Client: The target is an ESAT-6-like protein from Eubacteriales: MADSIKISTQVLLDTATKVRNCNTNMDAKLQDIMKTMKDLDATWKSDAATAIIANMNALQPEFERYKTIVESYAKFLEKSAQSYEQTEQSVQTYADQFK

The starting design is an 81-residue minibinder: MVSIETLAKLAEAAIEYKEIFDDSEDIAEDIFVFDPPEPFHDKLDDFLDDLADALEEEGGSSESRRRIRAIRRALRRRRRR

In silico complex, binder last:
Amino acid sequence: MADSIKISTQVLLDTATKVRNCNTNMDAKLQDIMKTMKDLDATWKSDAATAIIANMNALQPEFERYKTIVESYAKFLEKSAQSYEQTEQSVQTYADQFK
Amino acid sequence: MVSIETLAKLAEAAIEYKEIFDDSEDIAEDIFVFDPPEPFHDKLDDFLDDLADALEEEGGSSESRRRIRAIRRALRRRRRR
């Protein structure tokens, strides 16, 4: 039973690292996309270009929203792991930290 | 004047973003019972579809065809969920 709690703590911290790596990598690709879109916008005049640019503009707030959601996941996982270590003195269930 | 190379570069970055996004969703599903942001899925997929259509109209090169297939494959991965 104690081994299951210790394993869950390691999984939580490892998962937080994975999610933050995803966020960092997605942000880098988004910057590549935005730079390339500016190059296209400057040089490409067609109905296809208009549609692609409009879709990108609709995506921009969603990119920021998702980046915030992913960071919130990472923070929640870290807080959950820290709470496990701090609550070994008190008999509080793991679920109480899960909001 | 459009550059096929620039359009292919855009497609490559978008495909990589989509794959990382899908990985991040798989991680979230394993830990939580949360719905991913459904409108983001649709808008990202629409963006990739428009890139594939543009490459199809502009391209006749093997590079353009390779990118189109990569886009179509990335969009199909999503459906397995």

How does it sit?

Consultant: Every structure and binding outcome here is computed, not measured. Two binder helices lie along the helical target. On the first, L10 meets target I33, T36, M37 and L40, while Y17 and I20 flank target M26. On the second, F40 and F47 cover a largely hydrophobic stretch from target I52 to Y66. Each variant is compared with the template, the best design so far.

Client: If we swap in D50E and E58Y, does the binder hold on any differently?

Consultant: Yes, it is predicted to hold on better. E50 gives up the aspartate's hydrogen bond to target N55 and only grazes that area. Y58 settles against target W44 and A48, where glutamate hardly reached W44. The added aromatic surface may help, though neither replacement is isolated. Both enter the template.

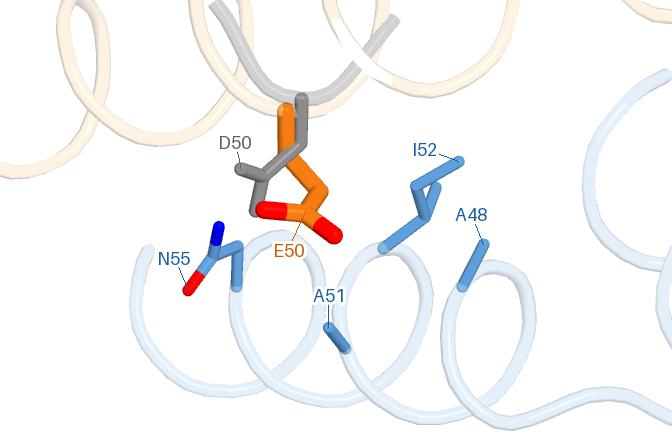
D50E beside target A48, A51, I52 and N55, with the old side chain gray, the new one orange and target residues blue. Dashes in these pictures mark polar contacts in a single prediction; the text counts only contacts that most of the models share.

Client: Does the V2A, L10H variant lose affinity?

Consultant: Yes, predicted affinity falls sharply, and no reliable pose emerges. In the template, V2 rests on target W44 and L10 on target I33, T36 and M37. Alanine offers less surface, and polar histidine probably suits that greasy patch poorly.

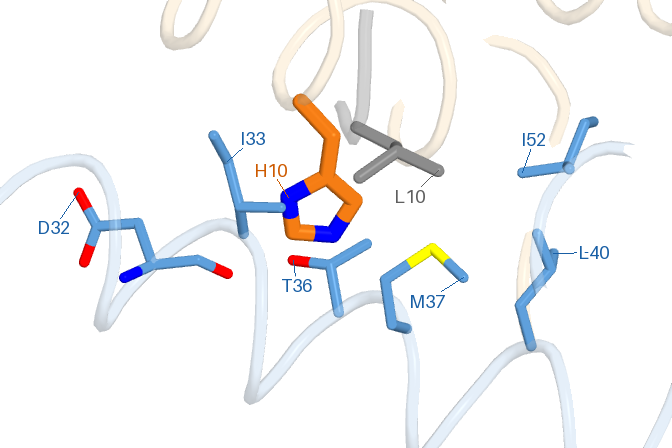
L10H laid onto the earlier pose, near target I33, T36, M37 and L40.

Client: Does L7Q with L10R weaken binding?

Consultant: Yes, the prediction is far weaker, again without a dependable pose. The leucines covered target W44 and the patch around I33. Putting an amide and a charge there plausibly makes those surfaces costly to bury.

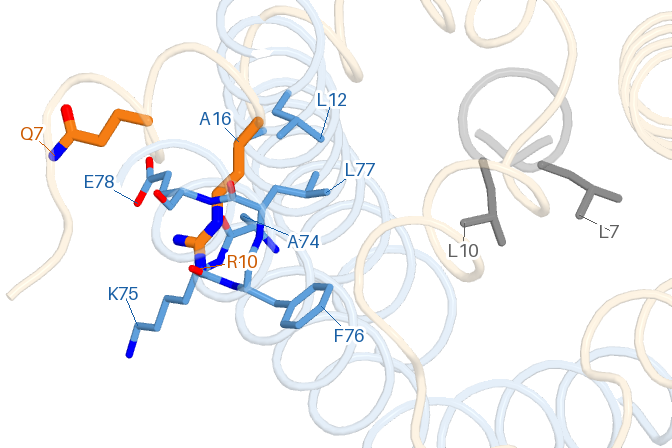
L10R and L7Q laid onto the earlier pose, with target L12, A16, F76 and L77 among the residues drawn.

Client: Rank L10F, E16D and A54G against the template: which binds more strongly?

Consultant: The variant appears stronger in the model. F10 keeps the leucine's contacts and also reaches target L40 and I52, suggesting that a larger hydrophobe fills this site better. D16 preserves the salt bridge to target K29, and G54, like the alanine, makes only glancing contact. Binder L7 gains target L40, while Y58 leaves target W44. Credit cannot be divided, and all three carry forward.

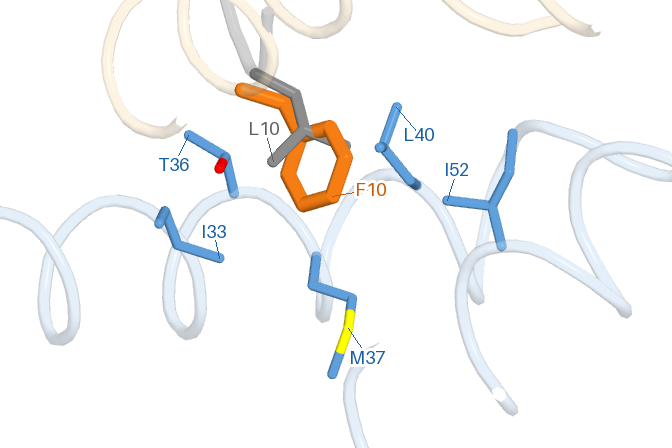
L10F among target I33, T36, M37, L40 and I52.

Client: Do V2R, D23E and G54A hurt binding?

Consultant: Yes, they are predicted to hurt it. V2 lay against target T43 and W44, with a backbone hydrogen bond to T43, whereas R2 finds no lasting contact. E23 newly touches target C22, and A54 merely brushes target I52. Losing the valine's grip is a plausible cause.

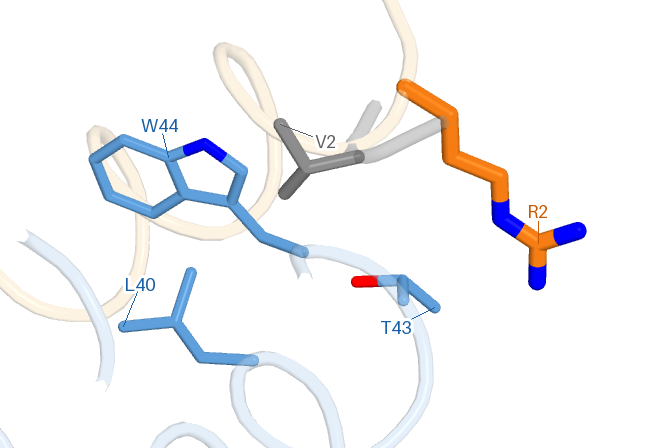
V2R near target L40, T43 and W44.

Client: Do M1R, D23E and D35V make the binder stick better?

Consultant: Yes, predicted binding improves. R1 forms a backbone hydrogen bond with target T43, which methionine only skimmed. The longer E23 reaches target C22, where aspartate had no stable contact, and V35 loses a faint touch on target Y73. Binder E38 also gains target Y66. D23E has now appeared in both a loss and a gain, so its own worth is unclear. All three join the template.

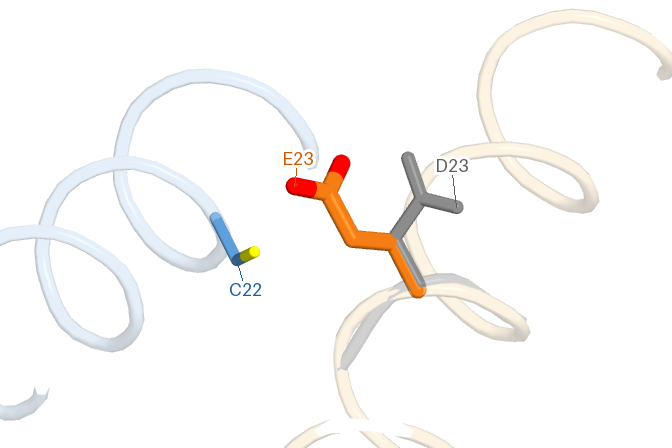
D23E beside target C22.

Client: With A13N, Y17I and A28F swapped in, is the hold any different?

Consultant: Yes, the modelled hold is much weaker. N13 keeps target I33 but loses D32. I17 trades target M26 for L30 and I33, while F28 adds target V19 and V70 to the alanine's contact with Y73. Binder E38 loses its salt bridge to target R65. The new bulk may shift the fit, and polar asparagine may sit badly against I33.

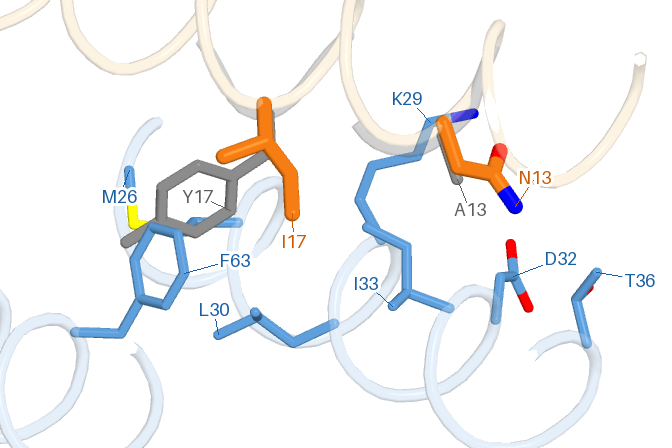
Y17I and A13N near target M26, K29, D32, I33 and F63.

Client: Does the A13N, S24I, A28F variant lose affinity?

Consultant: Yes, a great deal of predicted affinity is lost. N13 and F28 touch the same residues as the alanines did. I24 adds target M26 and V70 to its contact with C22, but lacks the hydroxyl that let serine hydrogen-bond to target Y66. That loss, or crowding by larger side chains, could be responsible.

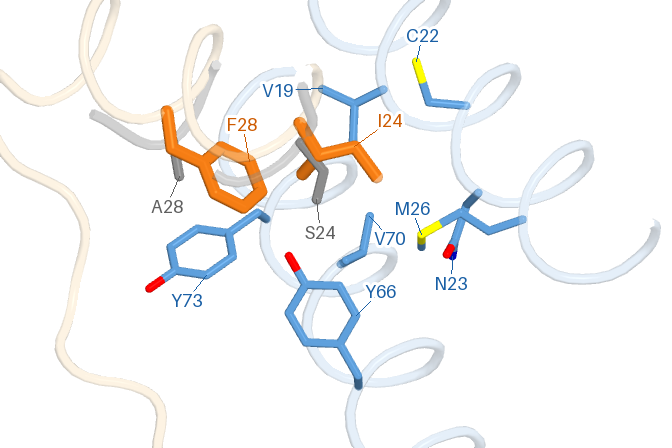
S24I and A28F near target V19, C22, M26, Y66, V70 and Y73.

Client: Do K9R, S24I and P37S weaken binding?

Consultant: Yes, greatly, according to the prediction. R9, like lysine, scarcely meets target T36, and S37 gains a contact with target Y66. I24 again exchanges the hydrogen bond for broader hydrophobic contact, and binder E38 loses target R65 and Y66. Both variants carrying S24I fare badly, which suggests this position prefers a small polar residue.

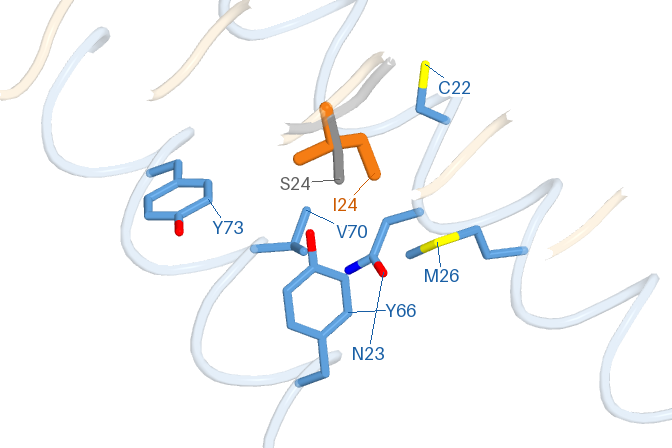
S24I among target C22, M26, Y66, V70 and Y73.

Client: Which binds more strongly, the template or the variant with K9R, F10L and A13N?

Consultant: The template, by a wide predicted margin. R9 stays peripheral, L10 gives up the ring's reach to target L40 and I52, and N13 loses target D32. The site around position 10 may be underfilled, but A13N is also suspect, since every variant containing it does much worse.

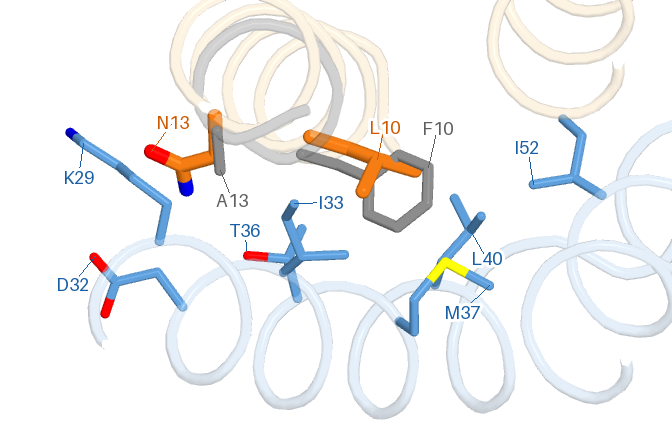
F10L and A13N near target D32, I33, M37, L40 and I52.

Client: Do A14M and F21M hurt binding?

Consultant: Yes, computed binding suffers. M14 presses on target I33 and M56, where alanine barely reached I33, and M21 keeps target Y66 while adding M26. However, binder S24 loses its hydrogen bond to Y66, which binder E25 takes up, and A13 and E23 lose target contacts. The methionines may be displacing a better fit.

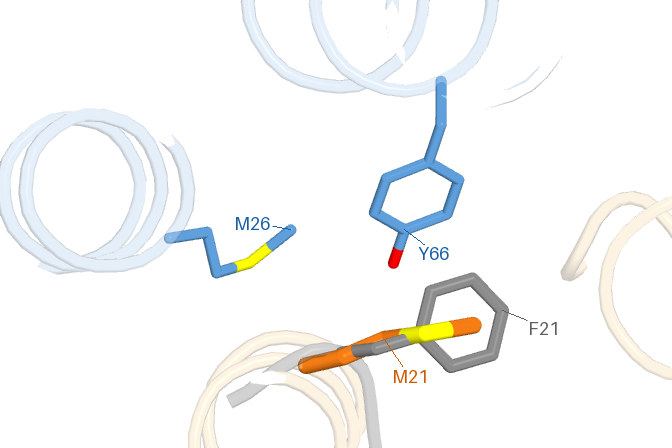
F21M beside target M26 and Y66.

Client: Do I20T, F40Y and L55M make it stick better?

Consultant: No, predicted binding is far worse, with no trustworthy pose. Binder I20 covered target C22, N25 and M26, and binder F40 sat among target L59, E62, F63 and Y66. Both replacements bring a hydroxyl into largely nonpolar packing, which may be costly. Binder L55 was only at the fringe of target W44.

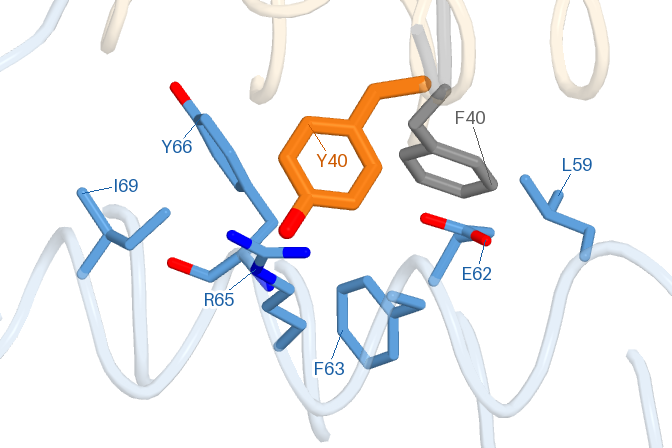
F40Y near target L59, E62, F63 and Y66.

Client: If we swap in R1M, F10W and F40L, does the hold change?

Consultant: Yes, it is expected to loosen greatly. M1 loses the backbone bond to target T43. W10 trades target L40 and I52 for M56, L59 and F63, and neighbouring binder A13 loses its contacts, so tryptophan may be too large. The leucine at binder position 40 also misses target L59, which phenylalanine covered.

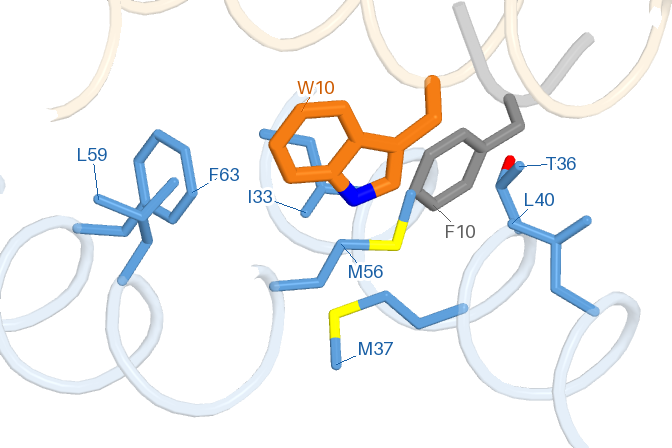
F10W among target I33, M37, L40, M56, L59 and F63.

Client: Does the F10L, D16G, I20Q variant lose affinity?

Consultant: Yes, the computed loss is large. L10 again falls short of target L40 and I52. G16 forfeits the salt bridge to target K29 and, being glycine, may destabilize the helix. Q20 gains a hydrogen bond to target N25 but leaves C22. Any of these could contribute.

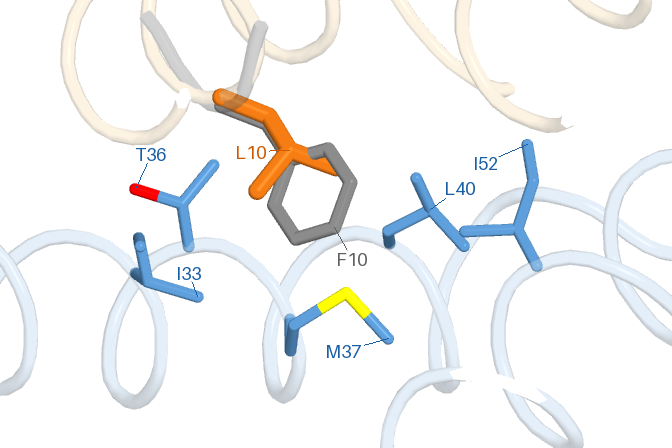
F10L beside target I33, T36, M37, L40 and I52.

Client: Do R1E, F10W and L55A weaken binding?

Consultant: Yes, severely in the prediction, which offers no credible pose. In the template, R1 bonds to target T43 through its backbone, F10 fills the site between target I33 and I52, and binder L55 just brushes target W44. An oversized tryptophan would fit both F10W results, though reversing a charge or shrinking the leucine could also matter.

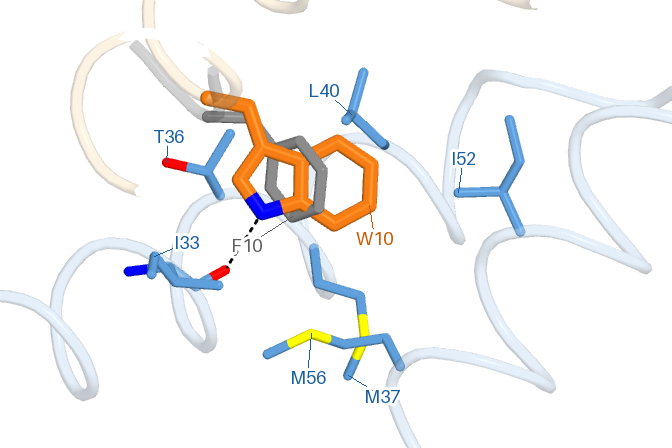
F10W near target I33, M37, L40, I52 and M56.

Client: Rank V2R with D46N against the template.

Consultant: The template is predicted to bind more strongly. Position 46 has no persistent target contact with either residue. R2 again loses the valine's packing on target T43 and W44 and its backbone bond, although binder S3 and Y58 pick up W44. Both V2R variants fall behind, pointing to a preference for a compact hydrophobe.

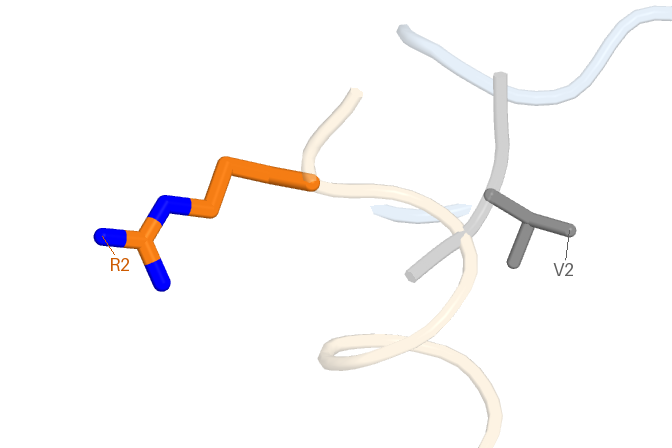
V2R with the old binder laid onto the new pose, and no target residue close enough to be drawn.

Client: Which design is best overall?

Consultant: The template carrying M1R, L10F, E16D, D23E, D35V, D50E, A54G and E58Y. It has a confidently modelled interface and is predicted to bind far better than the start: RVSIETLAKFAEAAIDYKEIFDESEDIAEDIFVFVPPEPFHDKLDDFLDELADGLEEYGGSSESRRRIRAIRRALRRRRRR

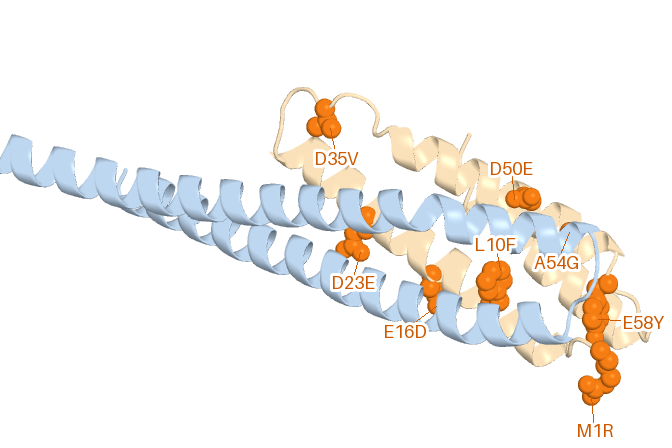
The final complex, target pale blue and binder pale orange, with side chains that differ from the start as orange spheres.

Client: What does this target want from a binder?

Consultant: The predictions favor a hydrophobic strip with closely matched side-chain sizes, although every variant combines replacements, so individual preferences are inferences. Binder position 10 appears best as phenylalanine, spanning target I33 to L40 and reaching I52. V2 and L7 cover target W44, Y17 and I20 flank target M26, and F40 and F47 lie along target L59 and its neighbours.

Around that strip, the favored design keeps A13 and A28 small, a serine at 24 bonding to target Y66, and salt bridges from binder D16, E38 and K43 to target K29, R65 and E62. The predictions argue against polar or charged residues at binder positions 2, 7, 10 and 20, tryptophan at 10, asparagine at 13, and extra bulk at 24 or 28, even when it adds contacts.